Scientist: The target is a bacterial NADAR domain-containing protein.

Target sequence: MKAIRFYRQGDAYGTFSNFSAHPIHVDGVTWPTTEHYFQAQKFLDPELQAMIRALPTAGDAAKTGRRRDLPLRADWEAVKEDVMRTALHAKFTQHEDARTLLLSTGDASLIEHTRNDTYWADGGDGHGLNRLGLLLMDLRAALRHA

Starting minibinder sequence: MTENARLFMKYLILRYQRLMRFLADFERRFRADPGSGYLRQMVAQTKRLIRYVRRQIREAAAAQ

Computed backbone of the complex, before any changes:
Amino acid sequence: MKAIRFYRQGDAYGTFSNFSAHPIHVDGVTWPTTEHYFQAQKFLDPELQAMIRALPTAGDAAKTGRRRDLPLRADWEAVKEDVMRTALHAKFTQHEDARTLLLSTGDASLIEHTRNDTYWADGGDGHGLNRLGLLLMDLRAALRHA
Amino acid sequence: MTENARLFMKYLILRYQRLMRFLADFERRFRADPGSGYLRQMVAQTKRLIRYVRRQIREAAAAQ
Repeated sequence: MKAIRFYRQGDAYGTFSNFSAHPIHVDGVTWPTTEHYFQAQKFLDPELQAMIRALPTAGDAAKTGRRRDLPLRADWEAVKEDVMRTALHAKFTQHEDARTLLLSTGDASLIEHTRNDTYWADGGDGHGLNRLGLLLMDLRAALRHA
Repeated sequence: MTENARLFMKYLILRYQRLMRFLADFERRFRADPGSGYLRQMVAQTKRLIRYVRRQIREAAAAQ
């Protein structure tokens, strides 16, 4: 029925963005944003993970995670959705405002709307896979039943 | 008011409160370092977001 499109952390639904300032605690480590966590998990080296964790902004983390001169874990494509699922679960269970926003969306479709990404987002034209939106909708259903 | 509308109003109030805490922190830091262009920008940006959320709260309340 209704579709909610989100992208920038400053927008009405910007709390859904991985760039939002919602620190998460995972396995004894606190990460400044879900983006920092996600990008760091691309690399198995704990010193590299710690460097990414310490970056000032989610944008810095995203840029670093795209560097081709860093040693991407061989199984990244196989684990990346589980990594995102873990990050989102932490964010929306650990932050009341994020959880409240997610539940407030009822049964609306959630769409990451940007031309910059066709896997996690809709590609701007709606033909992208919107995997982030799908994971958010799955989490919404799970939290409603908890 | 629907449950979804009630939850969205609750979210807006929680977001307003978080932004007010950010503003207080940025203003304190800016007073300690008034030459910082970064902090000046963060104070201004946070104030704009607060105005936007305040408008959203008014609009959501009027829809009741």

All structures and binding outcomes here are predictions, untested by experiment.

What does F8V, in the binder's first helix, do?

Colleague: It is predicted to bind far worse. F8 rests against the target's Y13 and L101, whereas the valine mutant has no reliable modelled placement. Valine is probably too short to replace the ring.

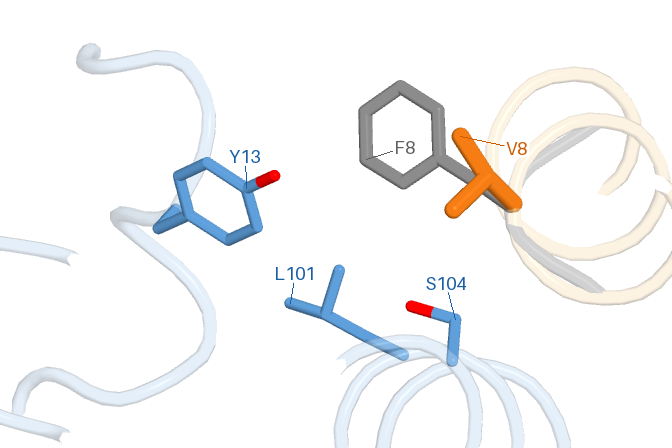
F8V overlaid on the parent's pose, with the old side chain gray, the new one orange, and target residues Y13, L101 and S104 blue. The close-ups each come from a single predicted structure, whose polar contacts are dashed; the text counts only contacts that most of the models share.

Scientist: What about Q56F, in the second helix?

Colleague: That change is predicted to boost binding greatly. Glutamine only grazes the target's A12, while phenylalanine lies against both D11 and A12, probably giving that loop a broader surface to rest on. This mutant becomes the parent sequence.

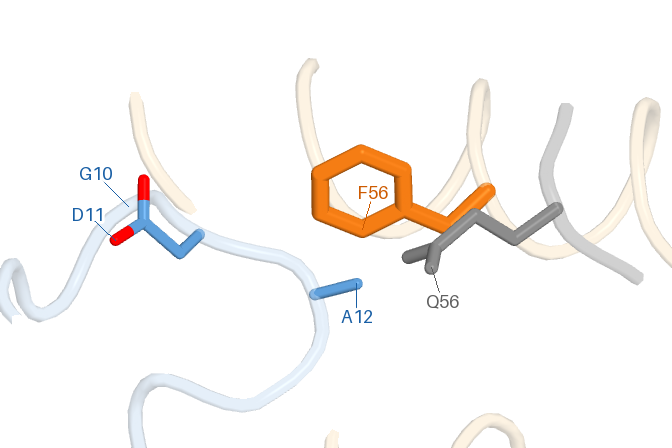
Q56F beside target residues G10, D11 and A12.

Scientist: And R18K, in the first helix?

Colleague: It is computed to be highly unfavorable. R18 hydrogen-bonds to the backbone of the target's A21 and leans on H22. With lysine, no dependable binding mode emerges, suggesting that positive charge alone cannot replace arginine's reach and hydrogen-bonding geometry.

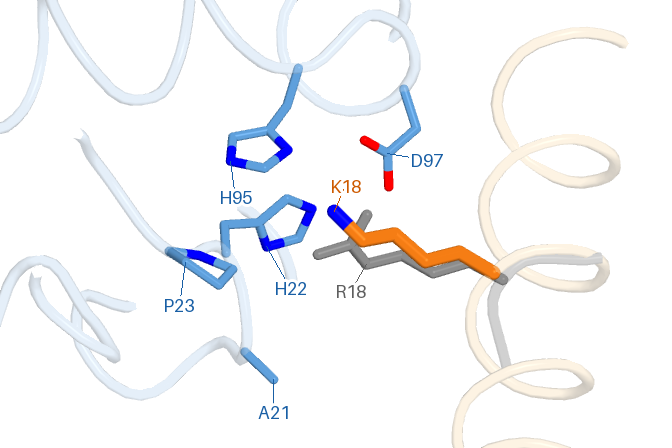
R18K overlaid on the parent's pose, near target residues A21, H22, H95 and D97.

Scientist: How does L7K, in the same helix, fare?

Colleague: Predicted binding is much worse. L7 sits against T100, L103 and S104 on a target helix, and the mutant cannot be placed with confidence. A charged group may be costly on this patch.

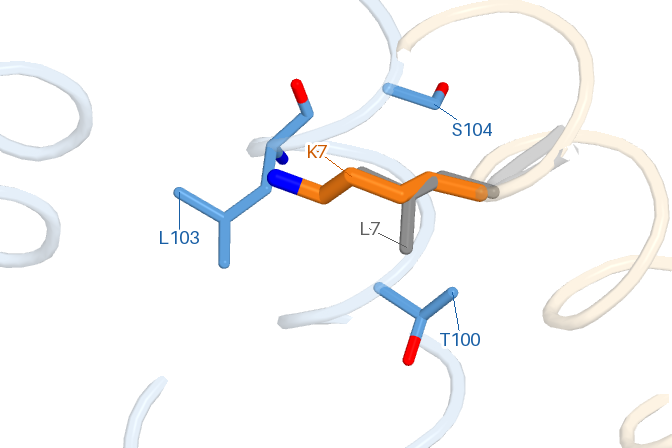
L7K overlaid on the parent's pose, near target residues T100, L103 and S104.

Scientist: What happens with F8Y?

Colleague: It is predicted to diminish binding sharply. The parent's packing against target residues Y13 and L101 gives way to an uncertain arrangement. Tyrosine adds only a hydroxyl, so the site may lack room or a hydrogen-bonding partner for it.

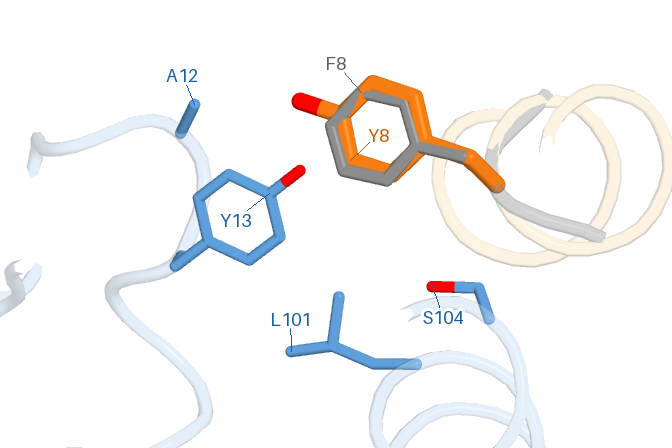
F8Y among target residues A12, Y13, L101 and S104.

Scientist: Suppose R15T and F22L are made together in the first helix?

Colleague: The pair is computed to be strongly unfavorable. In the parent, R15 hydrogen-bonds to the target backbone at Q9, D11 and A12, and F22 contacts the target's A21. The mutant sits differently, with T15 brushing the target's A54 and L22 meeting its E47, A50 and M51. Neither change can be blamed alone.

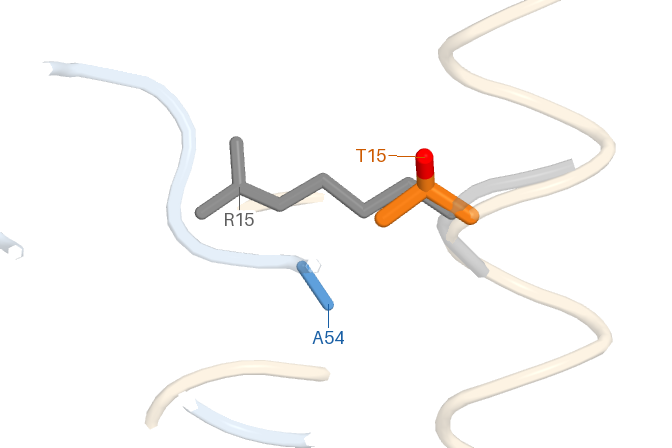
R15T near target residue A54, with the parent overlaid on the mutant's pose.

Scientist: What does Y52N do in the second helix?

Colleague: This mutant is predicted to bind better. Tyrosine rests on the target's G10, whereas asparagine hydrogen-bonds to that residue's backbone. Glycine leaves its backbone accessible, which may suit a small polar partner. Y52N joins Q56F in the parent sequence.

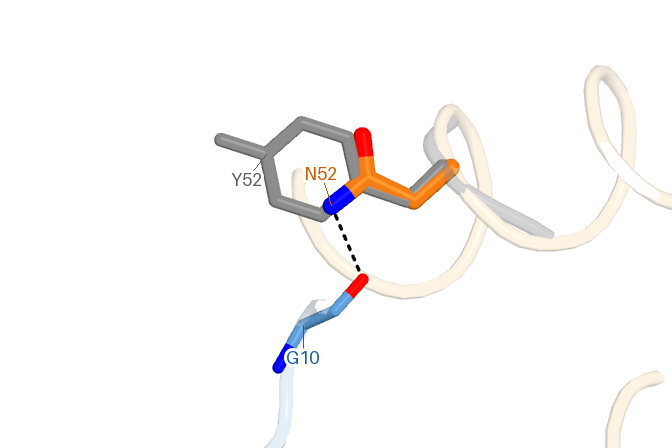
Y52N beside target residue G10.

Scientist: And F22M with V53T, one in each helix?

Colleague: Together they are predicted to boost binding. M22 keeps phenylalanine's contact with the target's A21, and neither side chain at binder position 53 touches the target steadily. Elsewhere, the binder's R18 gains a hydrogen bond to target H22, while its Y38 gains one to the backbone of target P56 and packs against T57. The two changes' contributions cannot be separated, and both enter the parent sequence.

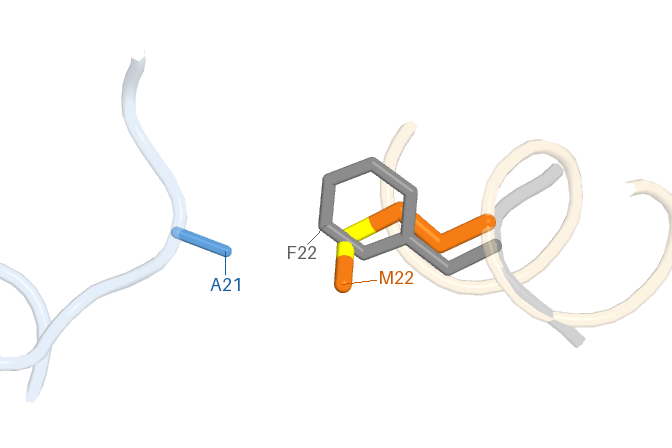
F22M beside target residue A21.

Scientist: How about L49P, in the second helix?

Colleague: It is computed to be unfavorable. Leucine's faint contact with the target's Q9 and G10 disappears, and the binder's Y38 loses its hold on target P56 and T57. Proline may distort the helix carrying both binder residues.

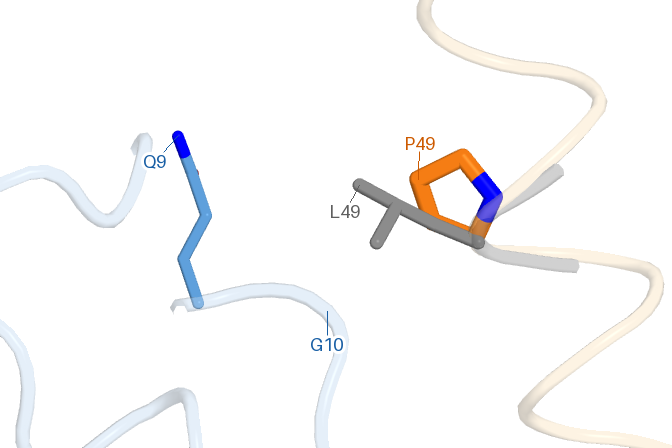
L49P near target residues Q9 and G10.

Scientist: What comes of L14K, in the first helix?

Colleague: The mutant is predicted to bind worse. Like leucine, lysine lies against the target's E96 and D97, and it even adds a salt bridge to E96. The contacts do not explain the decline.

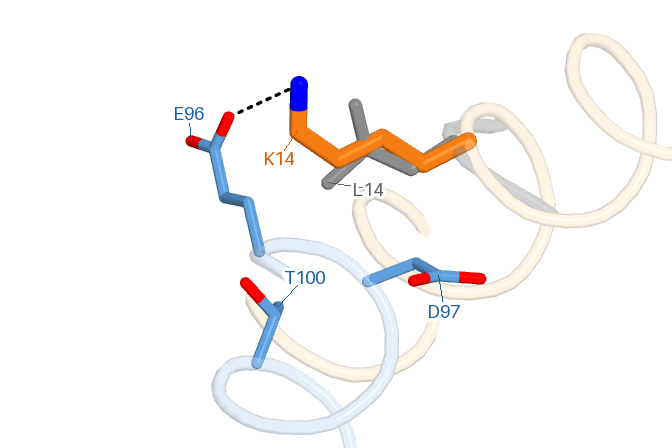
L14K with target residues E96, D97 and T100.

Scientist: And L7Q?

Colleague: That is predicted to diminish binding. Glutamine retains leucine's contacts with the target's T100 and S104 but loses L103, plausibly because a polar amide is a poor partner for that hydrophobic side chain.

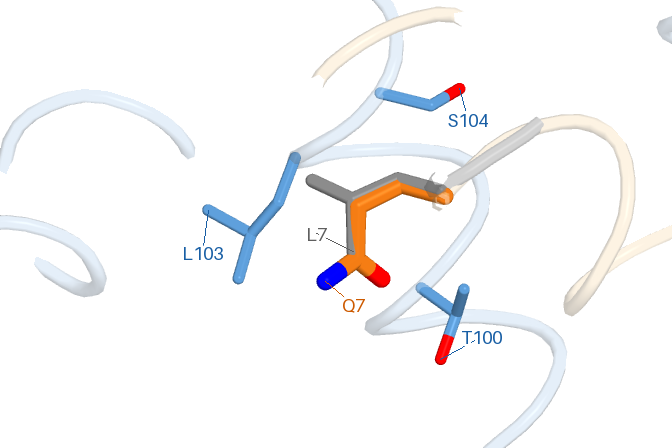
L7Q facing target residues T100, L103 and S104.

Scientist: What is the prediction for F8I?

Colleague: Far worse binding is expected. Where phenylalanine nestles against the target's Y13 and L101, isoleucine yields no trustworthy placement. Being hydrophobic is apparently not enough here.

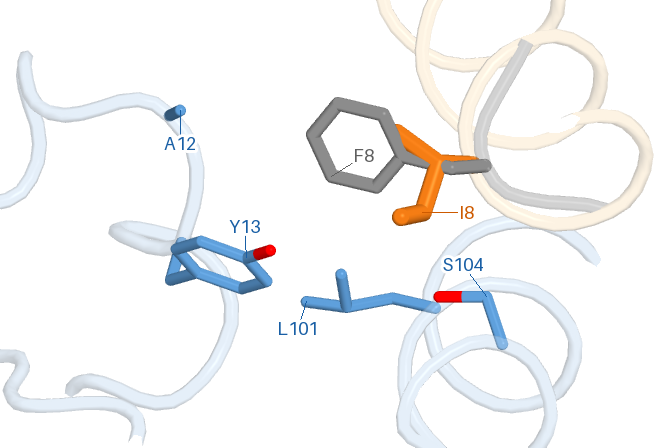
F8I overlaid on the parent's pose, near target residues A12, Y13, L101 and S104.

Scientist: What about F8P?

Colleague: It is computed to be very unfavorable. Proline loses the target's Y13 and only skims L101 and S104. The binder shifts: its L7 moves from target T100 and L103 to A12 and Y13, its N4 leaves target S104, and its R15 gains a hydrogen bond to target T15. Losing the ring and straining the helix probably both contribute.

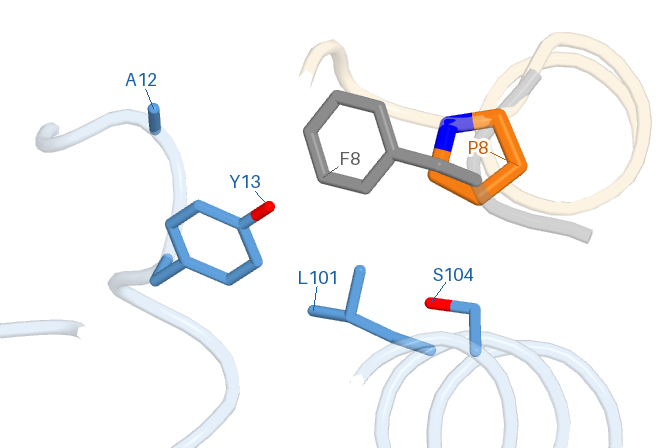
F8P with target residues A12, Y13, L101 and S104.

Scientist: And F8L?

Colleague: Leucine is predicted to bind worse, though the drop is smaller than for the other replacements here. It makes only glancing contact with the target's Y13, L101 and S104, so it seems to fill the ring's space incompletely.

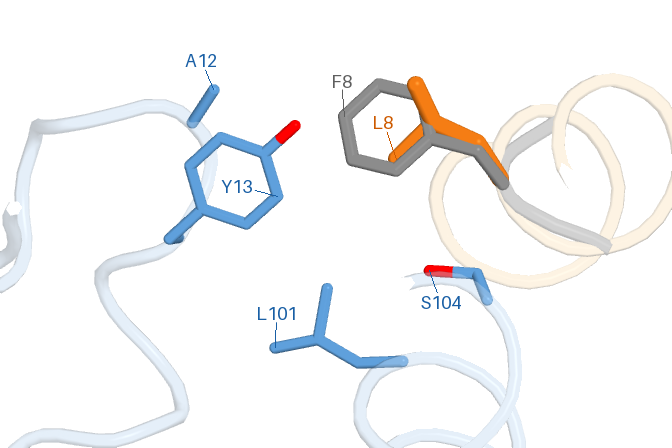
F8L among target residues A12, Y13, L101 and S104.

Scientist: How does R15G compare with the parent sequence?

Colleague: It is predicted to diminish binding severely. R15 hydrogen-bonds to the target backbone at D11 and A12, and the mutant's position on the target is uncertain. Glycine has no side chain to reach that loop and may also loosen the helix.

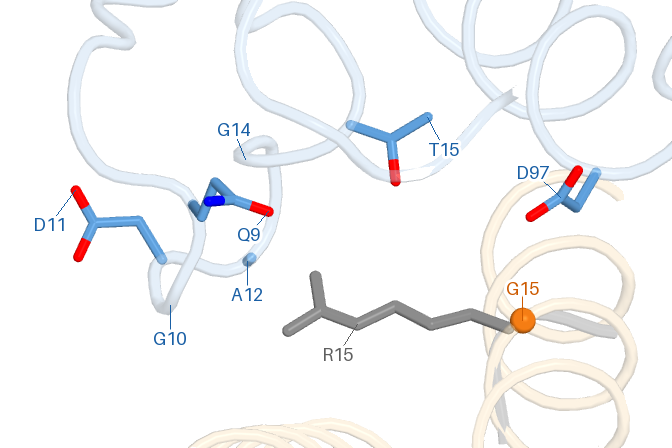
R15G overlaid on the parent's pose, near target residues including Q9, D11 and A12.

Scientist: What does L7S do?

Colleague: The change is computed to be unfavorable. Of leucine's target partners, serine keeps S104 and loses T100 and L103. It is probably too small and polar to cover the patch.

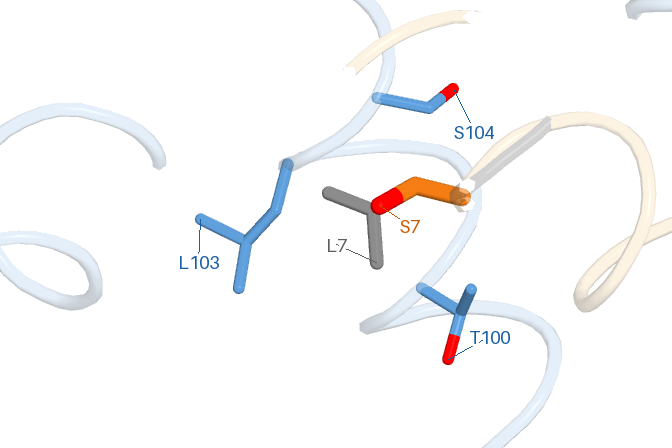
L7S facing target residues T100, L103 and S104.

Scientist: And L7Y combined with F56M?

Colleague: This mutant is predicted to bind much worse. Y7 still meets the target's T100, L103 and S104, but M56 keeps only target A12, losing D11. Hydrogen bonds to the target backbone also vanish, from binder R15 to A12 and from binder Y38 to P56. Either change, or both, could be responsible.

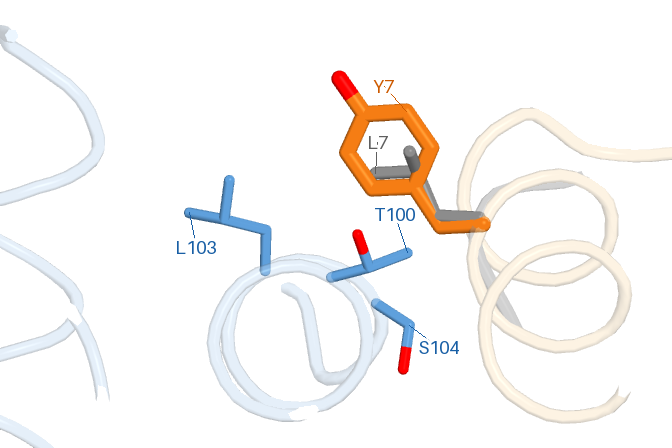
L7Y beside target residues T100, L103 and S104.

Scientist: What happens with R18L?

Colleague: Binding is predicted to be worse. In this parent, R18 hydrogen-bonds to the target's H22, H95 and A21 backbone, and forms a salt bridge with D97. Leucine can form none of these bonds and merely brushes H22 and D97. The binder's Y11 and R15 also lose their hydrogen bonds to the backbone of the target's D11–A12 stretch, so R18 may help seat the whole helix.

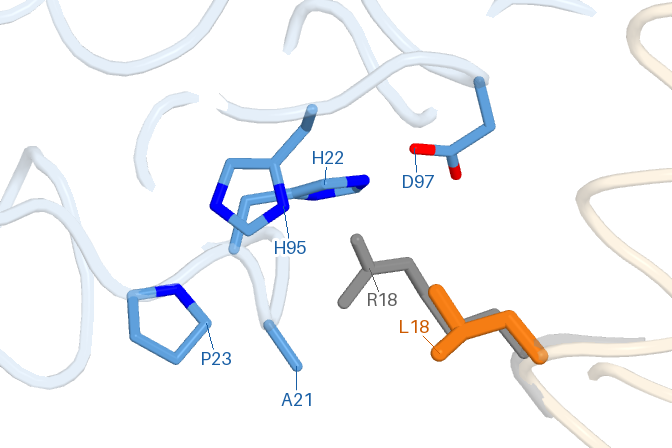
R18L near target residues A21, H22, H95 and D97.

Scientist: Which sequence comes out best overall?

Colleague: The one carrying F22M, Y52N, V53T and Q56F, which is predicted to bind far better than the start and has a confidently modelled interface.

Final sequence: MTENARLFMKYLILRYQRLMRMLADFERRFRADPGSGYLRQMVAQTKRLIRNTRRFIREAAAAQ

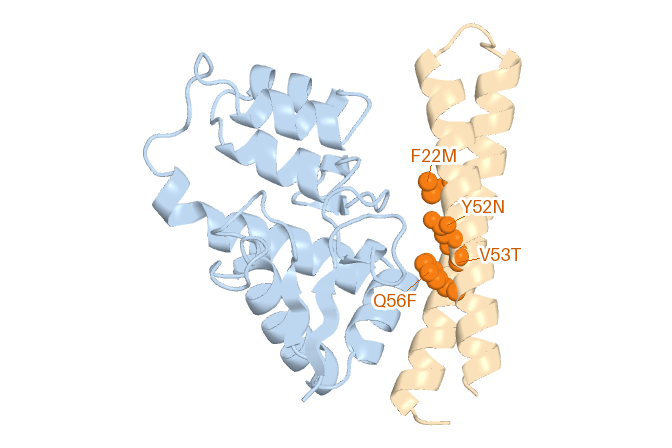
The final complex, with the target pale blue, the binder pale orange and side chains that differ from the start as orange spheres.

Scientist: So what does this target want from a binder?

Colleague: The predictions favor a first helix combining closely fitted hydrophobic side chains with long hydrogen-bond donors. They prefer leucine at position 7, against the target's T100, L103 and S104, and phenylalanine at 8, against its Y13 and L101. Arginine is favored at 15, for the target backbone at D11 and A12, and at 18, for its A21, H22, H95 and D97. The binder's N4, K10 and Y11 also make contacts, though no mutant tests them.

On the second helix, the predictions favor phenylalanine at 56 and asparagine at 52, both facing the target's G10–A12 loop. The binder's M22 and T53 are supported only as a pair, with which its Y38 reaches target P56 and T57.

They argue against aliphatic residues or tyrosine at binder position 8, polar or charged residues at 7, replacing either arginine, and proline at helical positions 8 and 49. Leucine is also preferred to lysine at 14, despite the acidic target residues opposite, so an added salt bridge does not guarantee better predicted binding.